Student: How does a small helical binder hold a surface where greasy side chains lie among acidic ones and exposed backbone? It has to cover the former without leaving the polar groups short of partners. The target is the F420H(2)-dependent quinone reductase of Mycobacteriaceae.

Its sequence is: MSSAVVTPELLLVSTGAKTGRRRTTPLTYFTDGDRAVVVASNYGGSRHPAWYYNVLANPRVTISAGGYTGTFVGHEASGAERDRLWNLAKSFIPSYADYERLAGGRTIPVLTFTETD

The starting minibinder, of 66 residues, is: MFLTEEEFLERQVKTWRKYARENGLDESEFEEYVEKVRKGEYSPSEAVFALWRILLKLKRAKRRRQ

Predicted structure:
């Protein structure tokens, strides 16, 4: 029986890199150990999504999921860690492989979020 | 083919079990919570976040004992 892809989502509250205003973005996520992981796929688009730049500019964000709200610090994974997390993301969300192809030469960023306080 | 919420949850649980083993966490206590979540008929989305929070609590408790 087919069902729509239904993955868990969190609400990311970031600070607009240009405006300084609060931006709320619903994002698919998974977890790896004590970190939440989100990929900046932008559905295979040629540019990174706005929330990615917001997090790089101001890594301290608010995340809400399952009735919980907390403060997290975002970090862009690099090198072997990024590759491992990307492969893990594809195992959770197979459509990411399609987005990788559609993105052309753009490497899809992978961000981790660790809870503070 | 797309993953169902239940398939997603099961794959996520697999990674948490590995993490628990690698960090010496009490796997039996974690598995007890997994069963409670499944029997409680929570949506898999709610279950993913709830179980993750429980795993983090177990890790914090172990770290404090060291």
């Amino acid at each position: 029986m087919s069902s729509a892809v239904v993955t868990p989502e969190l609400l990311l509250v970031s600070t607009g890199a240009k405006t300084g205003r609060r931006r709320t973005t619903p994002l698919t996520y998974f977890t790896d150990g004590d970190r939440a992981v989100v990929v900046a796929s932008n559905y295979g688009g040629s540019r990174h999504p706005a929330w990615y730049y917001n997090v790089l500019a101001n890594p301290r964000v608010t995340i809400s999921a399952g009735g919980y709200t907390g403060t997290f610090v975002g970090h862009e994974a690099s090198g072997a860690e990024r590759d491992r997390l990307w492969n893990l993301a594809k195992s959770f969300i197979p459509s990411y492989a399609d987005y990788e192809r559609l993105a052309g030469g753009r490497t899809i960023p992978v961000l981790t979020f660790t809870e503070t306080d | 083919m797309f993953l169902t919420e239940e398939e997603f949850l099961e794959r996520q649980v697999k990674t948490w079990r590995k993490y628990a083993r690698e960090n010496g966490l009490d796997e039996s206590e974690f598995e007890e919570y997994v069963e409670k979540v499944r029997k409680g008929e929570y949506s898999p989305s709610e279950a993913v976040f709830a179980l993750w929070r429980i795993l983090l609590k177990l890790k914090r408790a172990k770290r404090r004992r060291q």

Tutor: Every structure and outcome here comes from computation, not measurement. Each step alters the best design so far, the incumbent. Residues belong to the binder unless I call them the target's.

Student: Step 1 changes Y to L at position 33 and F to V at 49. What happens?

Tutor: The pair underperforms in silico, so the start stays. Y33, in helix 2, has no steady target contact, while F49, in helix 3, rests on target A65 and Y68. The variant cannot be placed reliably, which leaves the cause open.

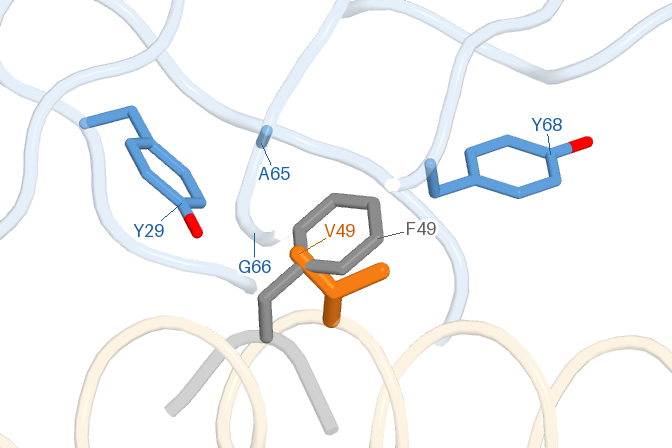
F to V at 49, with the old side chain gray, the new one orange, and target Y29, A65, G66 and Y68 blue. Dashes in these pictures mark polar contacts in a single prediction; some don't hold up in repeat predictions, and the text doesn't count them.

Student: Step 2 changes F to S at 2, W to H at 16 and S to N at 45.

Tutor: The calculation disfavors this set. Beforehand, F2 lies against target V5, W16 hydrogen-bonds to target T31, and S45 grazes target P8. With no trustworthy pose afterward, I cannot single out one change.

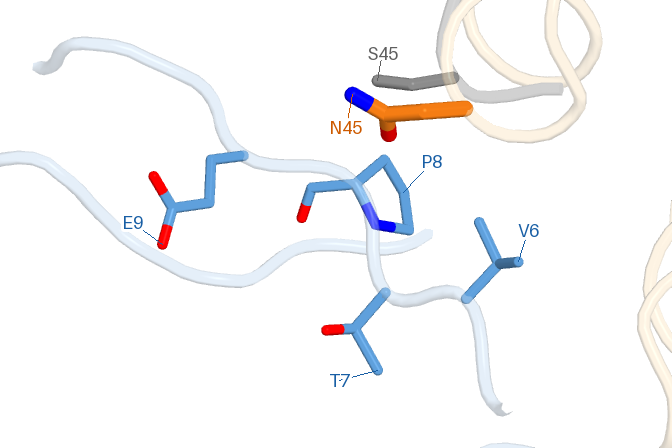
S to N at 45, near target V6, T7, P8 and E9.

Student: What of step 3, F to I at 8 and R to N at 60?

Tutor: It is predicted to weaken binding greatly. F8, in helix 1, nestles against target P8, F30 and F92, and R60 forms a salt bridge with target E115. Losing the ring, the charge or both could be responsible, but the new arrangement is uncertain.

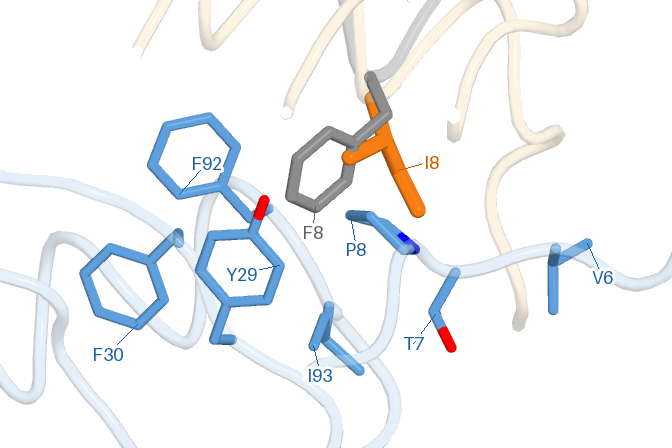
F to I at 8, near target P8, F30 and F92.

Student: Step 4 changes R to W at 11 and Y to N at 19.

Tutor: This underperforms badly in silico, and the start remains the incumbent. R11 leans on target F92 and hydrogen-bonds to the backbone of target S91, while Y19 covers target G33. Tryptophan may not reproduce arginine's flexible reach, though no dependable pose emerges to check that.

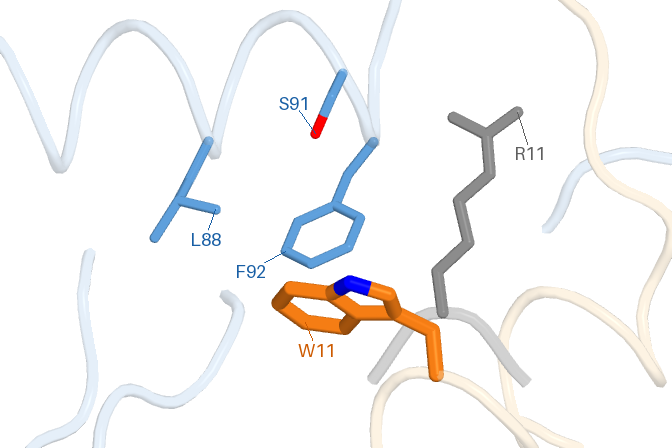
R to W at 11, near target L88, S91 and F92.

Student: And step 5, T to L at 15 and S to L at 45?

Tutor: The calculation favors it, and it becomes the incumbent. T15 only brushes target T31 and F92, whereas L15 packs against target L88 and F92. Likewise, S45 hardly reaches target P8, but L45 lies along target V6, T7 and P8. Longer nonpolar side chains probably bury these patches better, though the step cannot divide the credit.

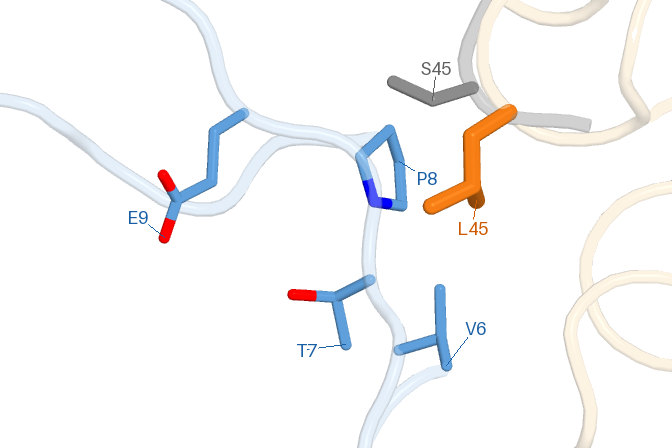
S to L at 45, near target V6, T7, P8 and E9.

Student: Step 6 changes W to D at 16, L to R at 56 and K to A at 59.

Tutor: Together they are predicted to strengthen binding, and all are kept. R56 retains the leucine's contact with target D34 and adds a salt bridge to target E115, while L55 now meets target G33. D16 gives up the hydrogen bond to target T31, and A59 the salt bridge to target D34. Those interactions seem expendable in this combination, but the source of the gain is not isolated.

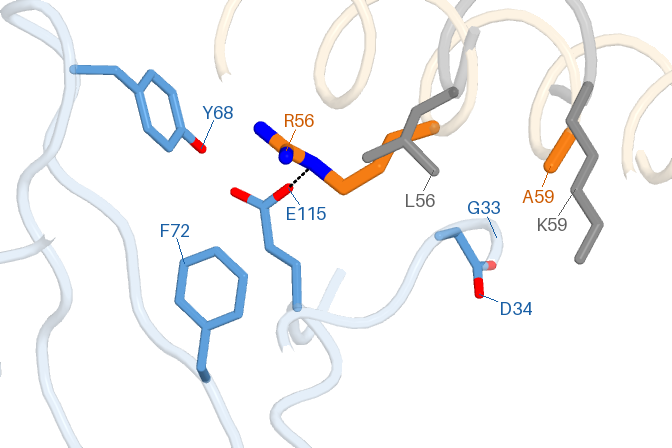
L to R at 56 and K to A at 59, near target D34, F72 and E115.

Student: How about step 7, R to A at 11 and W to I at 52?

Tutor: It is strongly disfavored by the calculation. A11 still touches target F92 but cannot bond to the backbone of target S91. I52 keeps much of the tryptophan's packing, yet loses target F72 and the hydrogen bond to the backbone of target D34. R60 also parts from target E115. New contacts with target Y29 and G66 do not compensate, which suggests a need for side chains that both pack and donate hydrogen bonds.

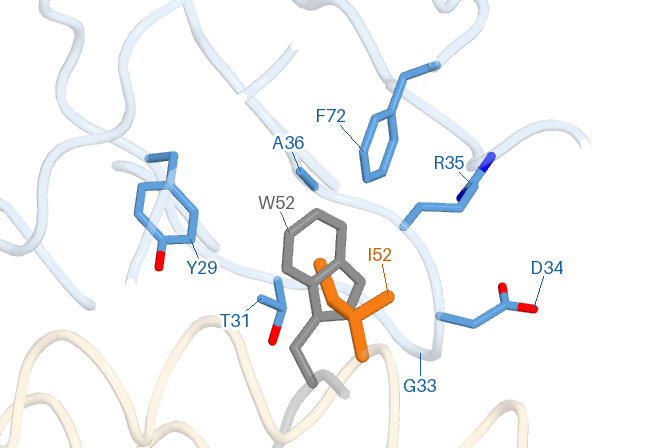
W to I at 52, near target T31, D34, R35, A36 and F72.

Student: Step 8 changes F to V at 2 and R to P at 56.

Tutor: Predicted binding weakens. V2 still meets target V5, but P56 scarcely reaches target D34, and the salt bridges from positions 56 and 60 to target E115 vanish. Proline lacks a backbone NH, so it may also distort helix 3.

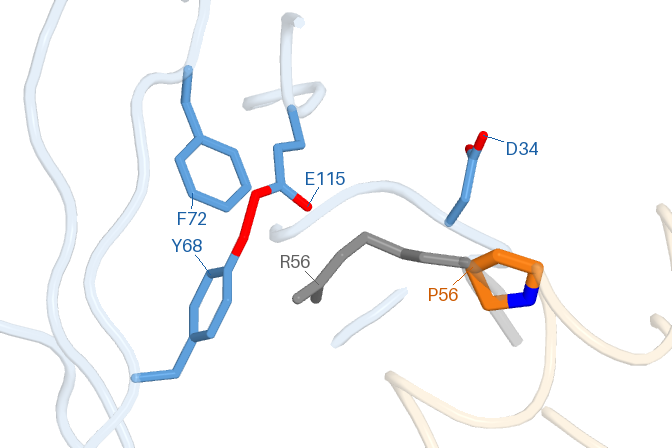
R to P at 56, near target D34, F72 and E115.

Student: Step 9 changes L to T at 15 and R to L at 56. How does it compare?

Tutor: It comes out about level in silico, so the incumbent stays. T15 only skims the leucine's partners, target L88 and F92. L56 loses the salt bridge but packs on target D34, F72 and E115, and R60 gains a hydrogen bond to target Y68. Either the effects offset each other, or neither L15 nor R56 is decisive.

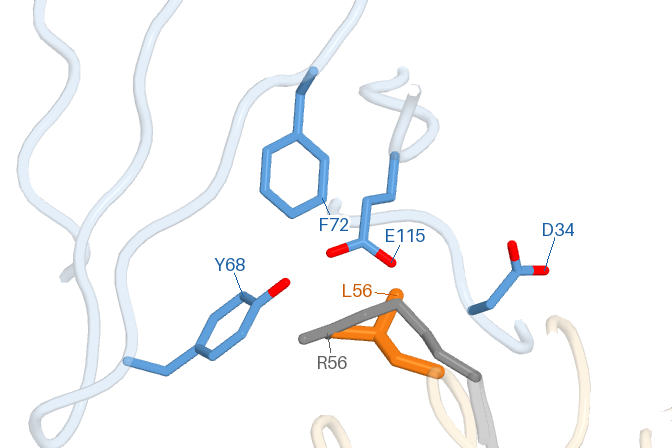
R to L at 56, near target D34, Y68, F72 and E115.

Student: Step 10 changes E to Q at 5 and F to H at 8.

Tutor: That underperforms in silico. Q5 preserves the contact with target V6. H8 holds target P8 and F92 but lets go of target T7 and F30, so a smaller, more polar ring seems a poorer fit for this greasy patch.

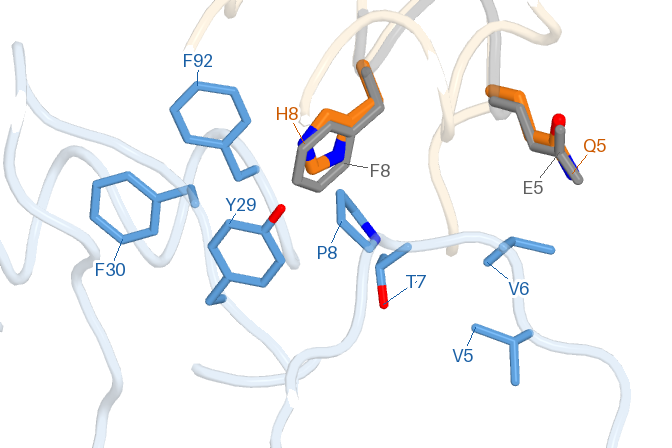
F to H at 8 and E to Q at 5, near target V6, P8, F30 and F92.

Student: And step 11, E to R at 5 and R to E at 60?

Tutor: The calculation disfavors the swap, and the binder sits differently. Position 5 leaves target V6 and just grazes target Y68. R60 pairs with target E115 and D117, whereas E60 finds no steady partner. Repulsion between acids is plausible, though the shifted pose blurs the explanation.

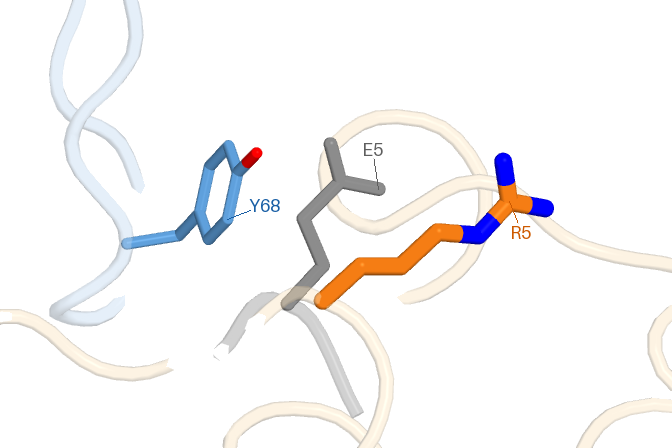
E to R at 5, near target Y68, with the old binder laid onto the new pose.

Student: Step 12 changes L to D at 15 and R to Q at 60.

Tutor: Binding is predicted to weaken sharply. D15 still touches target L88, but leaves target F92 and brings a negative charge close to target D32. Q60 loses the arginine's salt bridges, and F8 slips off target F30. Since threonine appears tolerable at 15, the charge may matter more than the lost packing.

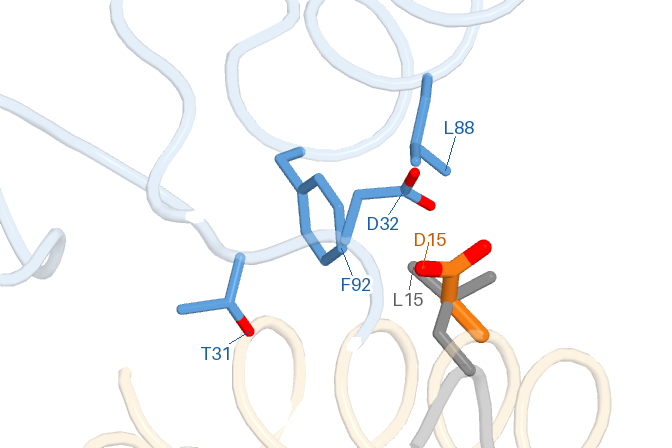
L to D at 15, near target D32, L88 and F92.

Student: What about step 13, Y to V at 42 and F to V at 49?

Tutor: It outperforms the incumbent in silico and replaces it. Loop position 42 has no steady target contact before or after. V49 keeps target A65 and G66 but drops target Y68. Meanwhile W52, R56 and A59 gain packing on target Y29, F72 and D34 respectively, so perhaps helix 3 settles differently. The same valine appears in the disfavored step 1, so its companion change or the surrounding sequence seems to matter.

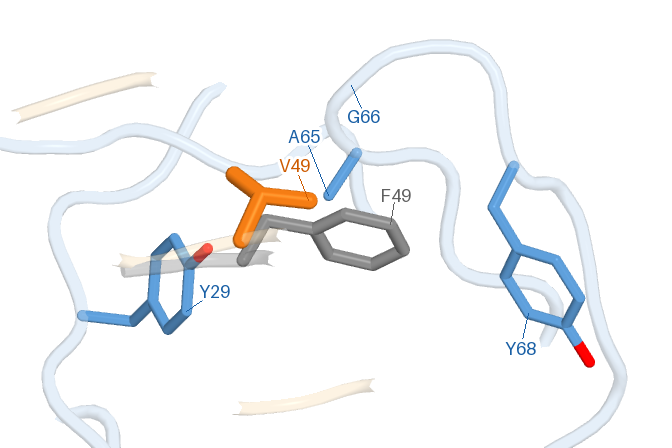
F to V at 49, near target Y29, A65, G66 and Y68.

Student: Step 14 changes F to Y at binder position 30 and L to V at 55.

Tutor: This pair is favored by the calculation and carried forward. Position 30, in helix 2, makes no steady target contact either way, and V55 covers target G33 as the leucine does. The contacts do not explain the gain.

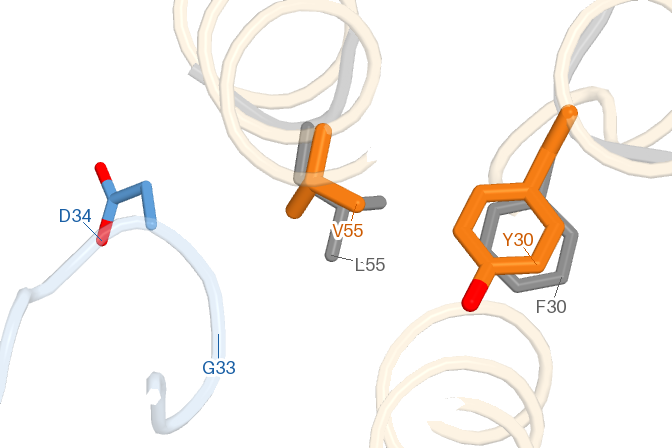
L to V at 55 and F to Y at 30, shown with target G33 and D34.

Student: Step 15 changes L to S at 45 and R to M at 53.

Tutor: The variant underperforms in silico. S45 abandons target V6, T7 and P8, and R56 loses target F72. M53 packs on target Y68, which the arginine only brushes. Read alongside step 5, this points to the leucine at 45 as useful.

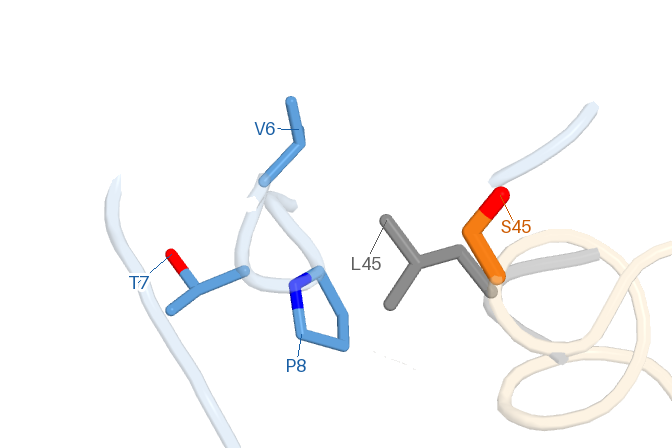
L to S at 45, near target V6, T7 and P8.

Student: And step 16, F to S at 2 and R to Y at 53?

Tutor: Predicted binding is essentially unchanged, and the incumbent stays. S2 still meets target V5, while Y53 and V49 both pick up packing on target Y68. Added contact need not mean improvement.

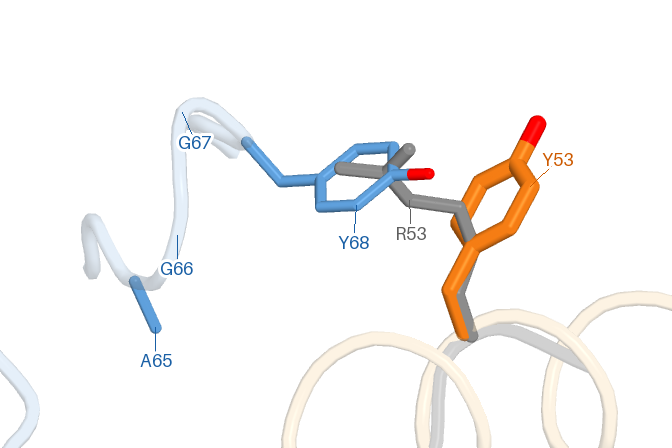
R to Y at 53, near target A65, G66 and Y68.

Student: Step 17 changes F to D at 2 and F to V at 8.

Tutor: These are predicted to weaken binding. D2 leaves target V5 and hovers by target P94 and S95. V8 retains target F92 but loses target P8 and F30, probably because it is too short to span them.

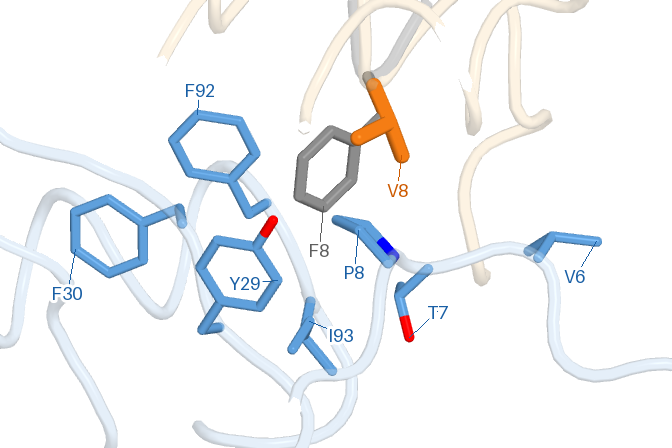
F to V at 8, near target P8, F30 and F92.

Student: Step 18 changes V to W at 48 and R to Y at 63.

Tutor: The calculation disfavors it heavily. W48 keeps the valine's partners, target P8 and Y29, hydrogen-bonds to the latter and reaches target F30 and F92. However, F8 loses target F30, L45 loses target T7, and W52 loses packing on target D34, which suggests crowding. Y63 also forfeits the arginine's salt bridge to target D34.

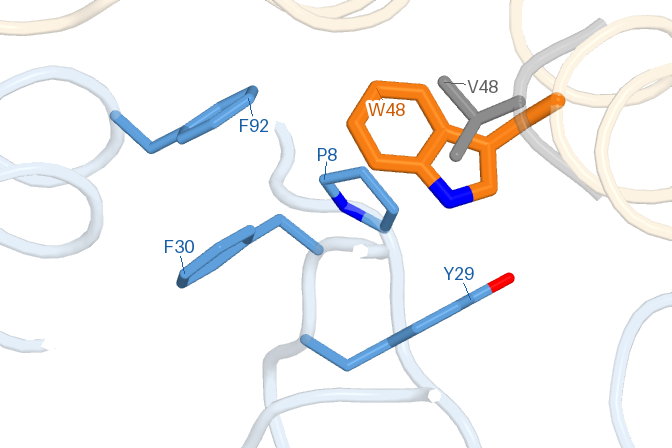
V to W at 48, near target P8, Y29, F30 and F92.

Student: Which design is best overall?

Tutor: The incumbent from step 14, which far outperforms the start in silico and has a confidently predicted interface. It carries the changes from steps 5, 6, 13 and 14.

Its sequence is: MFLTEEEFLERQVKLDRKYARENGLDESEYEEYVEKVRKGEVSPLEAVVALWRIVRKLARAKRRRQ

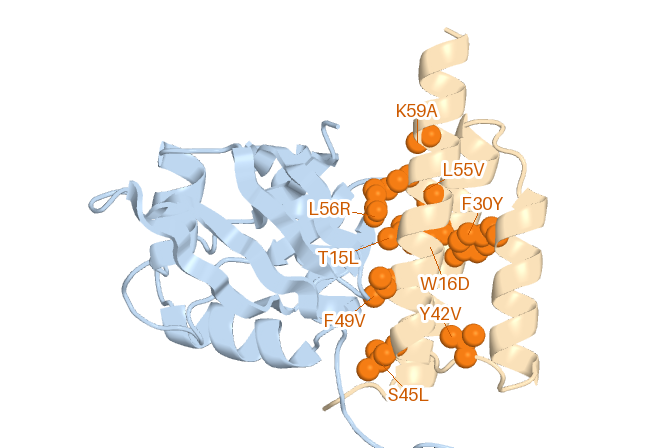
The final complex, with the target pale blue, the binder pale orange, and side chains that differ from the start as orange spheres.

Student: So what does this target want from a binder?

Tutor: The changes come in groups, so lessons about single positions are inferences. The predictions favor nonpolar cover over the greasy patches: phenylalanine at 8 across target P8, F30 and F92, and leucine at 45 along target V6 to P8. Leucine at 15 suits target L88 and F92 but appears less essential, and compact valines serve at 48, 49 and 55.

At exposed target backbone, they favor side chains that pack and hydrogen-bond together: R11 at target S91 and F92, and W52 at target D34 and F72. Q12 does likewise at target T31, though no step tests it. For the acidic residues, the favored design offers arginines, R56 to target E115 and R63 to target D34, with leucine a possible alternative at 56. Every step that replaces R60 is disfavored, although it has no steady contact in the final model.

The predictions argue against smaller or more polar residues at 8, acids at 15 or 60 near the target's own, proline at 56, and bulk at 48 that gains contacts at its neighbors' expense.